Nanobody design against a Macrococcus GrpB family protein

This site on a GrpB family protein from Macrococcus posed a mixed chemical problem: acidic side chains lay close to methionines, leucines and aromatic rings. A binder had to cover nonpolar surface without stranding carboxylates away from water or a polar partner.

Target sequence: MIKNTPRSFLEYRTLFIEESKQLIEILGNAITEIHQYGSSAVEGLPFIDEINIMPVVKHYRHVEKQMEAIEAQGFTCVEQSSDCIIHEKKSGGQSIQIRWVEQNDMKQVKSLLLFRDYLRQNVSAKEQYIHFLLKNKQQAKDEMEFQLKEIEYMLQLKKEAEEWQKRF

Starting nanobody: EVQLVESGGGLVQPGGSLRLSCTTSTSISRFNTLGWYRQAPGKQRELVASIKPDGSTKYADSMKGRFTISRDNARNTVFLEMNNLTTEDTAVYYCNARLGNKYRPILDYWGQGTQVTVSS

Computed backbone of the complex, before any changes:
Amino acid sequence: MIKNTPRSFLEYRTLFIEESKQLIEILGNAITEIHQYGSSAVEGLPFIDEINIMPVVKHYRHVEKQMEAIEAQGFTCVEQSSDCIIHEKKSGGQSIQIRWVEQNDMKQVKSLLLFRDYLRQNVSAKEQYIHFLLKNKQQAKDEMEFQLKEIEYMLQLKKEAEEWQKRF
Amino acid sequence: EVQLVESGGGLVQPGGSLRLSCTTSTSISRFNTLGWYRQAPGKQRELVASIKPDGSTKYADSMKGRFTISRDNARNTVFLEMNNLTTEDTAVYYCNARLGNKYRPILDYWGQGTQVTVSS
């Protein structure tokens, strides 16, 4: 279910940093980059109830070797494929998602960061997304419908962000 | 609410075959992955087979060549054809539908399960 945001943008940023420090303690130099993405990485968005963390690692085997240590921090592995490893944790009504990506898949990394950067720098796009989120909350019957409509919206936003990127 | 309803379970002799069906209350083309899992008494639930919208499939190693997953988008149904069954296949079989949004938690939906019993 969609929830009101219990925390400010700065509180989400602080939580991202704290979780990232824990991941770096576990994986050390196997992590080459770590990024915040998704709604919590953009100031002023309503209904933020997820924190999305994207650590870039040298190889998935480094994550696989540390599964017990990661899960000891309260995470559950919810996806493990050739394209990603995903861990999720619920903490105080908030969802924390880790999307592990290998460094040789920078296309996925750039795609996720492009949406964040576009919304941070384009006021009209951010306002349109806010209106979408408010409308979708009112109209969606459940989380599945909300996510399906958001997937469709993000396809259109991807096209806009790619056109925006070409001008820079 | 998304509902998944399994059917086709039952009692069968070793060497026999069964076809399981799972019908969903919404279009199955909206999910990233559909699958069948099973849980034998005293064991953990395990993947049997999964199928994606593009038709690609994945099978657990122990099901090699005996089981086939398929989907019928028009009927919102996913199937599991099970051949050459043994007593080791006795379990409750569960239908699963999964939706992933890169920005949101993964959603899993489960049926109530259907019993498959392989006994002479």
């Amino acid at each position: 279910m969609i929830k009101n945001t219990p925390r400010s943008f700065l509180e989400y940023r602080t939580l991202f940093i704290e979780e990232s420090k824990q991941l770096i303690e576990i994986l050390g130099n196997a992590i080459t980059e770590i990024h915040q993405y998704g709604s919590s990485a953009v100031e002023g968005l309503p209904f933020i109830d997820e924190i999305n963390i994207m650590p870039v690692v040298k190889h998935y085997r480094h994550v696989e070797k540390q599964m017990e240590a990661i899960e000891a921090q309260g995470f559950t592995c919810v996806e493990q494929s050739s394209d990603c490893i995903i861990h999720e944790k619920k903490s105080g009504g908030q969802s924390i998602q880790i999307r592990w990506v290998e460094q040789n898949d920078m296309k996925q990394v750039k795609s996720l960061l492009l949406f964040r950067d576009y919304l941070r720098q384009n006021v009209s796009a951010k306002e349109q997304y806010i209106h979408f989120l408010l409308k979708n909350k009112q109209q969606a019957k459940d989380e599945m419908e909300f996510q399906l409509k958001e997937i469709e919206y993000m396809l259109q936003l991807k096209k806009e962000a790619e056109e925006w990127q070409k001008r820079f | 609410e998304v509902q998944l309803v399994e059917s086709g379970g039952g009692l069968v002799q070793p060497g026999g075959s069964l076809r399981l069906s799972c019908t969903t209350s919404t279009s199955i083309s909206r999910f990233n992955t559909l699958g069948w899992y099973r849980q034998a008494p005293g064991k953990q639930r395990e993947l049997v087979a999964s199928i994606k919208p593009d038709g690609s499939t994945k099978y657990a190693d122990s099901m090699k060549g005996r089981f086939t997953i398929s989907r019928d988008n028009a009927r919102n149904t996913v199937f599991l054809e099970m051949n050459n069954l043994t007593t080791e296949d006795t379990a409750v079989y569960y239908c699963n539908a999964r939706l992933g949004n890169k920005y949101r938690p993964i959603l899993d939906y489960w049926g109530q399960g259907t019993q498959v019993t392989v006994s002479s």

All structures and outcomes here were computed, so they are plausible predictions that no experiment has checked. Numbering runs sequentially along each chain, without an antibody scheme. Each round mutated the working design, meaning the highest-ranked binder up to that point.

1. The binder received F31P in CDR1 and N101A in CDR3. F31 had rested on target M144, while N101 had touched Q147 and I151 and hydrogen-bonded to E150. The pair ranked far lower and gave no reliable pose. Losing the amide's bond or constraining CDR1 with proline could each have been responsible.

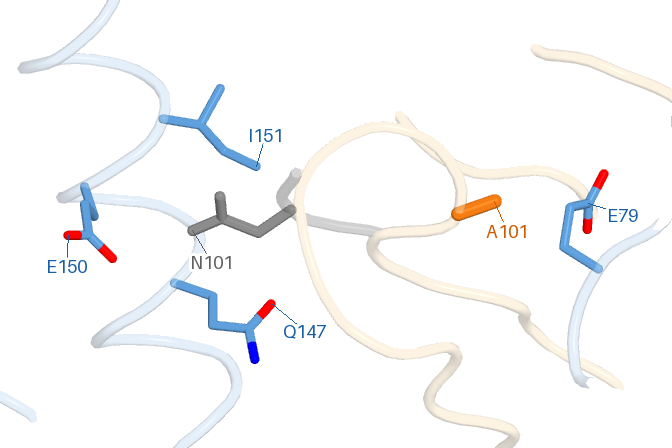
N101A laid onto the earlier pose near target Q147, E150 and I151, with the old side chain gray, the new one orange and target residues blue. The close-ups each come from a single predicted structure, whose polar contacts are dashed; the text counts only contacts that most of the models share.

2. K102P replaced a CDR3 lysine that lay against target R99 and L112 and made a backbone hydrogen bond to Y37. It was predicted to be advantageous and entered the working design. Proline kept the L112 contact, and its backbone bonded to target N52 instead. Binder R104 gained a bond to the target F47 backbone and binder P105 reached D49, although binder T26 left M144. Proline may have stiffened the loop in a suitable shape, while removing a positive charge beside target R99.

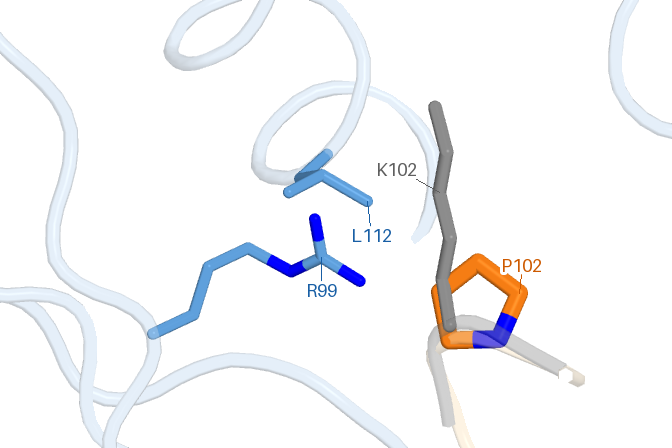
K102P beside target R99 and L112.

3. L107K put a charge in place of a CDR3 leucine that rested on target E143 and Q147. The variant ranked lower. Lysine only grazed Q147 and formed no salt bridge with E143, and binder P105 lost its backbone bond to Q147. The position probably depended on fitting against the carbon portions of those side chains, despite the nearby acid.

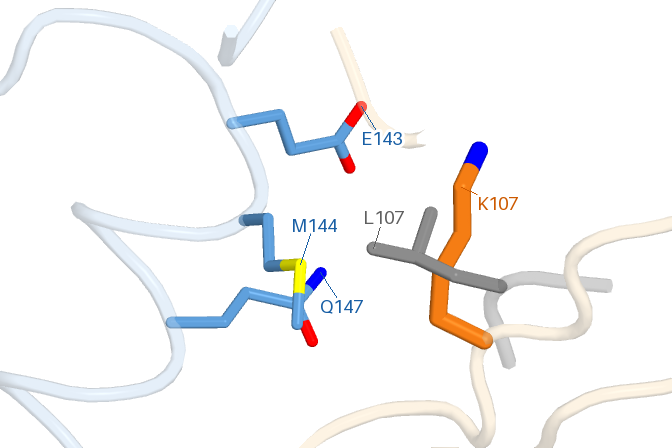
L107K with target E143, M144 and Q147.

4. Y103R exchanged the CDR3 tyrosine nestled among target Y37, G38, L112, F115 and M154. This was predicted to be severely damaging, and the binder could not be placed with confidence. A charged guanidinium was probably costly to bury in such nonpolar surroundings.

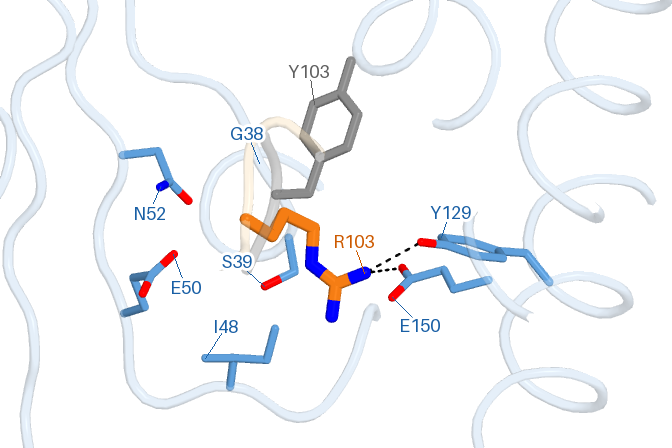
Y103R with target G38, S39, E50, Y129 and E150.

5. Y103F removed just the hydroxyl from the same ring, which sat against target G38, F115 and M154, among others. It ranked below the working design. Phenylalanine kept those partners, traded Y37 and L112 for S39, L119 and Y129, and made a backbone bond to S39. The hydroxyl may have been useful, but the contacts did not explain the drop.

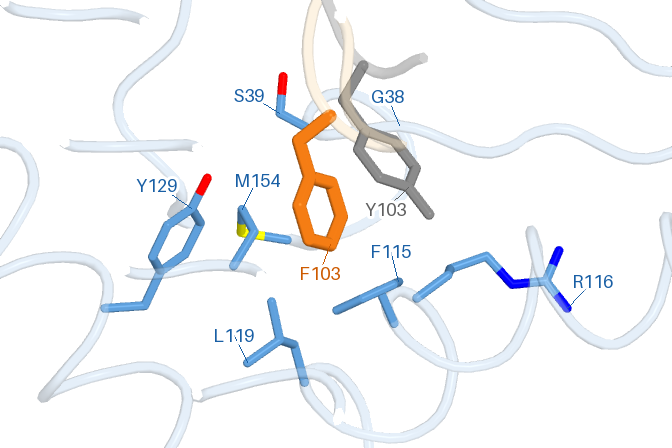
Y103F among target S39, F115, L119, Y129 and M154.

6. R30T in CDR1 was paired with L107F. The arginine had lain across target M144 and L148, and the leucine against E143 and Q147. Together they ranked far lower. Threonine scarcely reached L148, phenylalanine retained only Q147, and binder P102 lost its bond to target N52. Poorer coverage of this target helix was a likely cause, though neither mutation could be singled out.

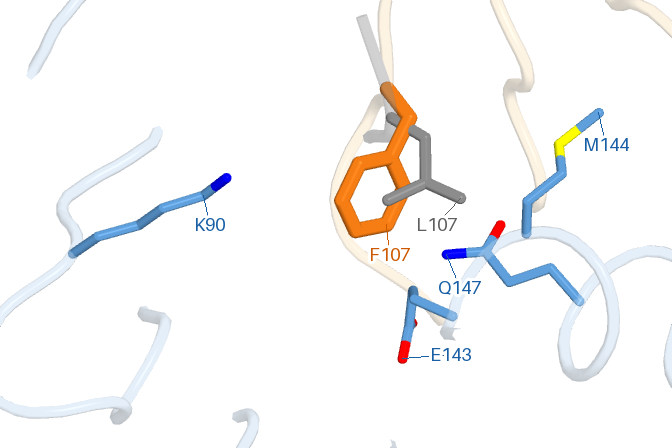
L107F near target K90, E143, M144 and Q147.

7. This round combined R104Y and L107H in CDR3. R104 had formed salt bridges with target D49 and E150, bonded to the F47 backbone and touched Q147; L107 had met E143 and Q147. The combination was predicted to be highly damaging. No dependable pose emerged, but removing a cation from between acidic residues was a plausible contributor.

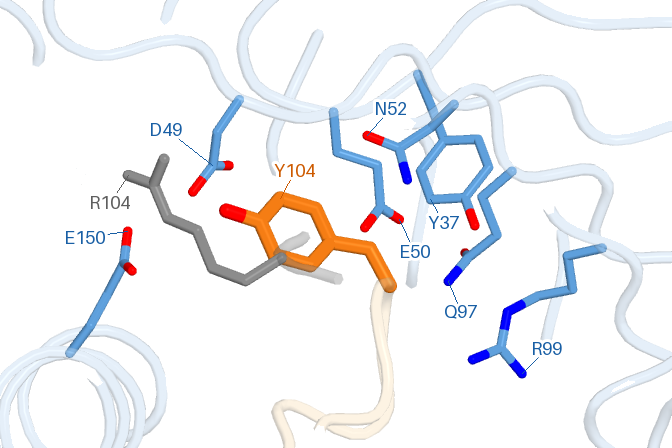
R104Y laid onto the earlier pose, with target D49, E50 and E150.

8. F31L swapped the CDR1 ring on target M144 for an aliphatic side chain. It was predicted to be tolerated, ranking about level, and was not carried forward. Leucine lay against target L148 and I151 instead, and binder R30 lost M144 and L148. New contacts from binder L99 and N101 to target Q147, and from binder I106 to V78, may have compensated.

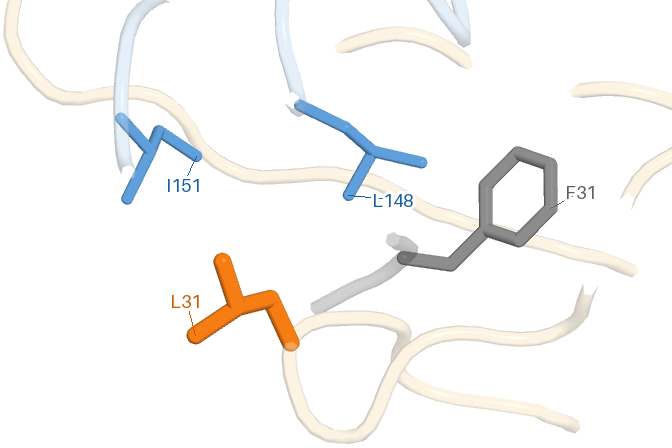
F31L beside target L148 and I151, with the old binder laid onto the new pose.

9. L107W introduced an indole where leucine met target E143 and Q147. The design ranked much lower, with no trustworthy pose. Tryptophan was probably too bulky, which, with the lysine result, suggested that both shape and polarity mattered here.

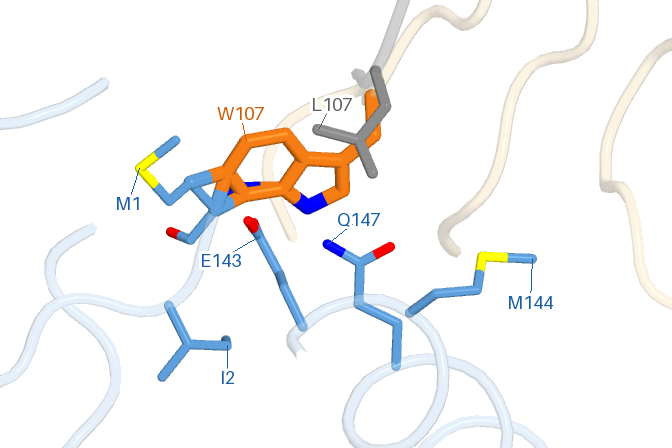
L107W with target M1, I2, E143, M144 and Q147.

10. G100S and P105R changed CDR3 together. Glycine had only brushed target I151, while proline had touched D49, E50 and S95 and bonded through its backbone to Q147. The pair ranked higher and became the working design. Serine likewise skimmed I151. Arginine kept the Q147 bond and added a backbone bond to E50 and a salt bridge to target E143, although binder P102 lost its N52 bond. Arginine offers a complementary charge and a backbone NH that proline lacks, a plausible explanation, but neither mutation was tested alone.

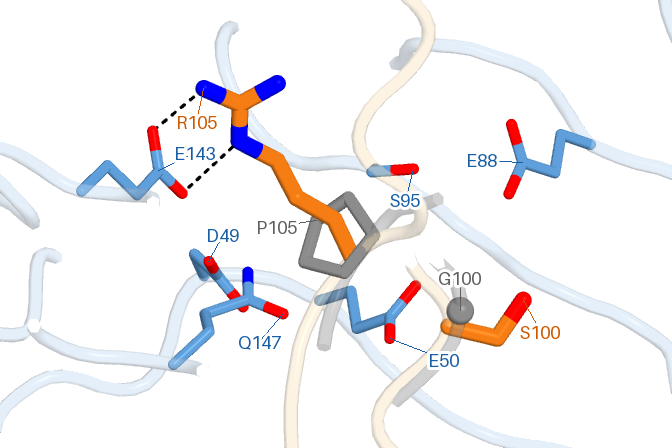
P105R and G100S with target D49, E50, E143 and Q147.

11. N101L replaced the amide that hydrogen-bonded to target E150 and touched I151. It was predicted to be strongly damaging. Leucine still met I151 but could not bond to E150. Neighboring contacts also disappeared: binder Y103 with G38, binder R105 with Q147, and binder L107 with M144. The asparagine's bond may therefore have helped position the whole loop.

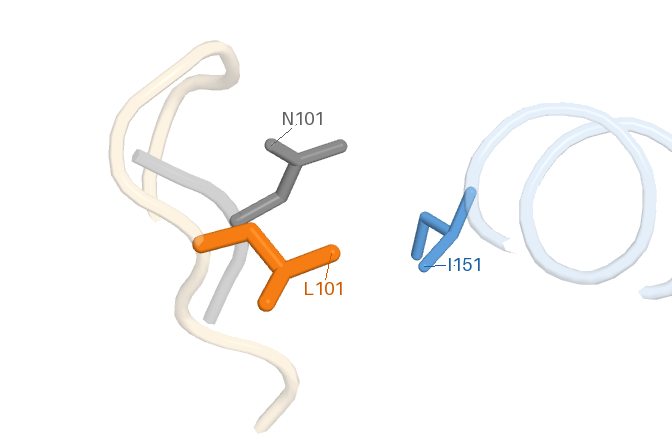
N101L beside target I151, with the old binder laid onto the new pose.

12. Y103W enlarged the ring that now contacted target G38, F115 and M154. The ranking was essentially unchanged, so tyrosine stayed. Tryptophan additionally reached target Y37, S39, L119 and Y129, and binder R104 bonded to S39. The pocket apparently had room for a larger aromatic, yet broader contact brought no advantage. Like tyrosine and unlike phenylalanine, tryptophan has a polar group on its ring, which may have mattered.

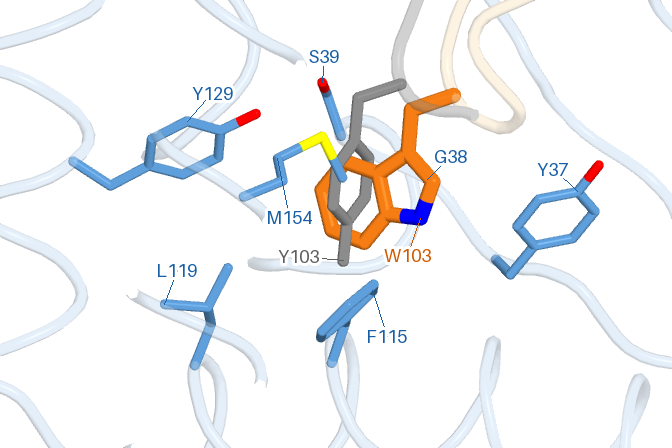
Y103W among target Y37, S39, F115, L119, Y129 and M154.

13. Y103D put a short acid in place of that ring on target G38, F115 and M154. This was predicted to be damaging. Aspartate made only glancing contact with those residues and with target E50 and N52, probably leaving the pocket underfilled.

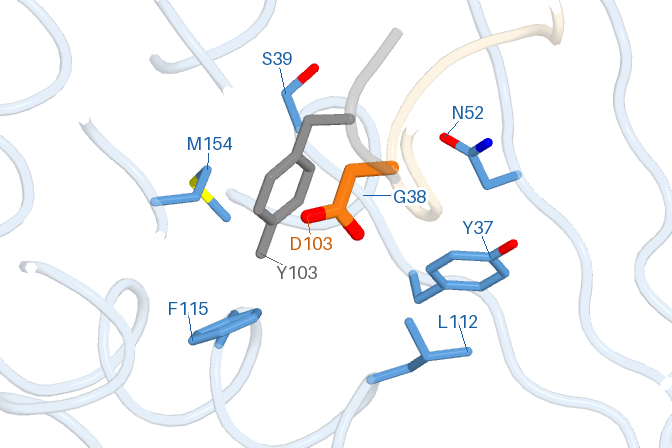
Y103D with target G38, N52, F115 and M154.

14. R104Y, now alone, replaced the arginine that paired with target E150, touched Q147 and bonded to the F47 backbone. It ranked far below the working design. The pose shifted, with tyrosine lying against target Y37, G38, F115 and M154 and hydrogen-bonding to N52, Y129 and E150. Binder N101 lost E150 and I151, and binder D108 approached the like-charged target E88. The new bonds apparently could not replace the salt bridge and the original loop placement.

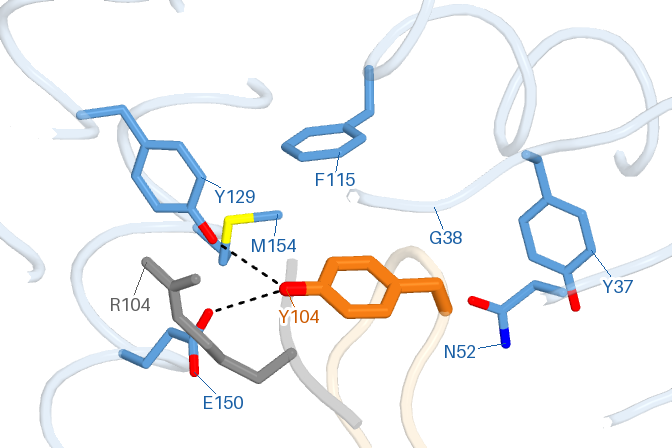
R104Y near target N52, F115, Y129 and E150, with the old binder laid onto the new pose.

15. L99G removed the CDR3 side chain covering target L148 and I151. The mutation was predicted to be very damaging. Glycine made only marginal contact with target M144, and binder Y103 left G38, although binder N101 gained a bond to the Q147 backbone. Lost hydrophobic burial and a floppier loop were both likely costs.

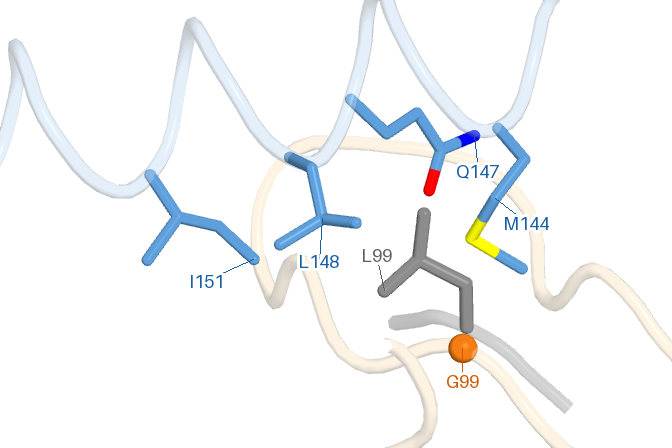
L99G with target M144, Q147, L148 and I151.

16. F31I and N101Y altered the ring on target M144 and the amide that met E150 and I151. The result ranked far lower. In a shifted pose, isoleucine touched target L148 and I151, and tyrosine spread over I151, M154 and L155 without bonding to E150. Binder R105 gained a salt bridge to target E50. The missing E150 bond echoed N101L, though F31I could also have contributed.

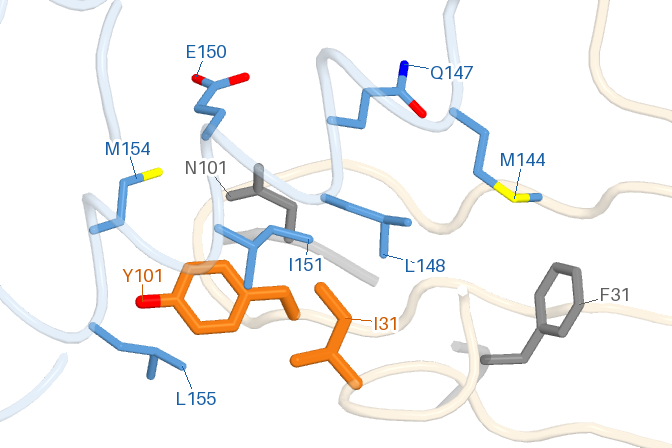
N101Y and F31I with target L148, E150, I151, M154 and L155.

17. N101Y was combined with I106Y, changing the asparagine at target E150 and I151 and a CDR3 isoleucine resting on I86. The pair was predicted to be severely damaging. Binder Y101 touched E150, I151 and M154 without a hydrogen bond. Binder Y106 bonded to target E79, while binder R98 lost both its E79 salt bridge and its bond to the V78 backbone. Either ring may have disrupted useful polar contacts.

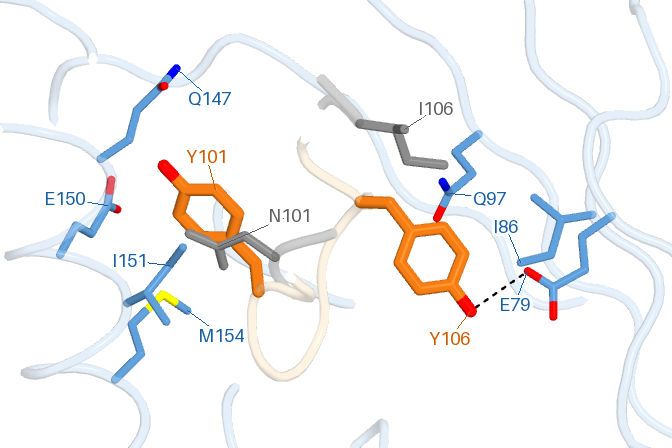
N101Y and I106Y with target E79, I86, E150, I151 and M154.

The best design came from round 10 and carried G100S, K102P and P105R. It ranked far higher than the start, and its predicted interface was moderately confident.

Final sequence: EVQLVESGGGLVQPGGSLRLSCTTSTSISRFNTLGWYRQAPGKQRELVASIKPDGSTKYADSMKGRFTISRDNARNTVFLEMNNLTTEDTAVYYCNARLSNPYRRILDYWGQGTQVTVSS

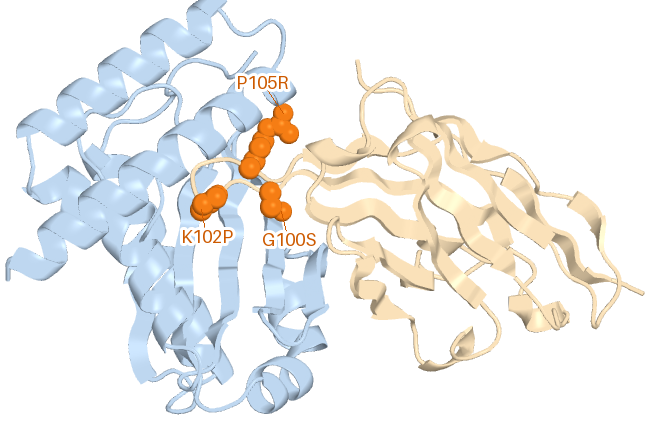
The final complex, with the target pale blue, the binder pale orange and side chains that differ from the start as orange spheres.

The predictions favored an interface carried mainly by CDR3, with polar partners for the target's acids: binder N101 and R104 at E150, and binder R98, itself never mutated, at E79. They also favored proline at 102, and arginine at 105, reaching target E143, together with serine at 100.

For the nonpolar surface, they favored leucine at binder position 99 over target L148 and I151, leucine at 107 against E143, M144 and Q147, and tyrosine or tryptophan at 103 beside F115 and M154. CDR1 covered target M144 and L148 and accepted phenylalanine or leucine at 31. The binder changes to avoid were charged residues or phenylalanine at 103, lysine or bulky rings at 107, glycine at 99, and replacements at 101 or 104 that gave up their existing bonds to target E150.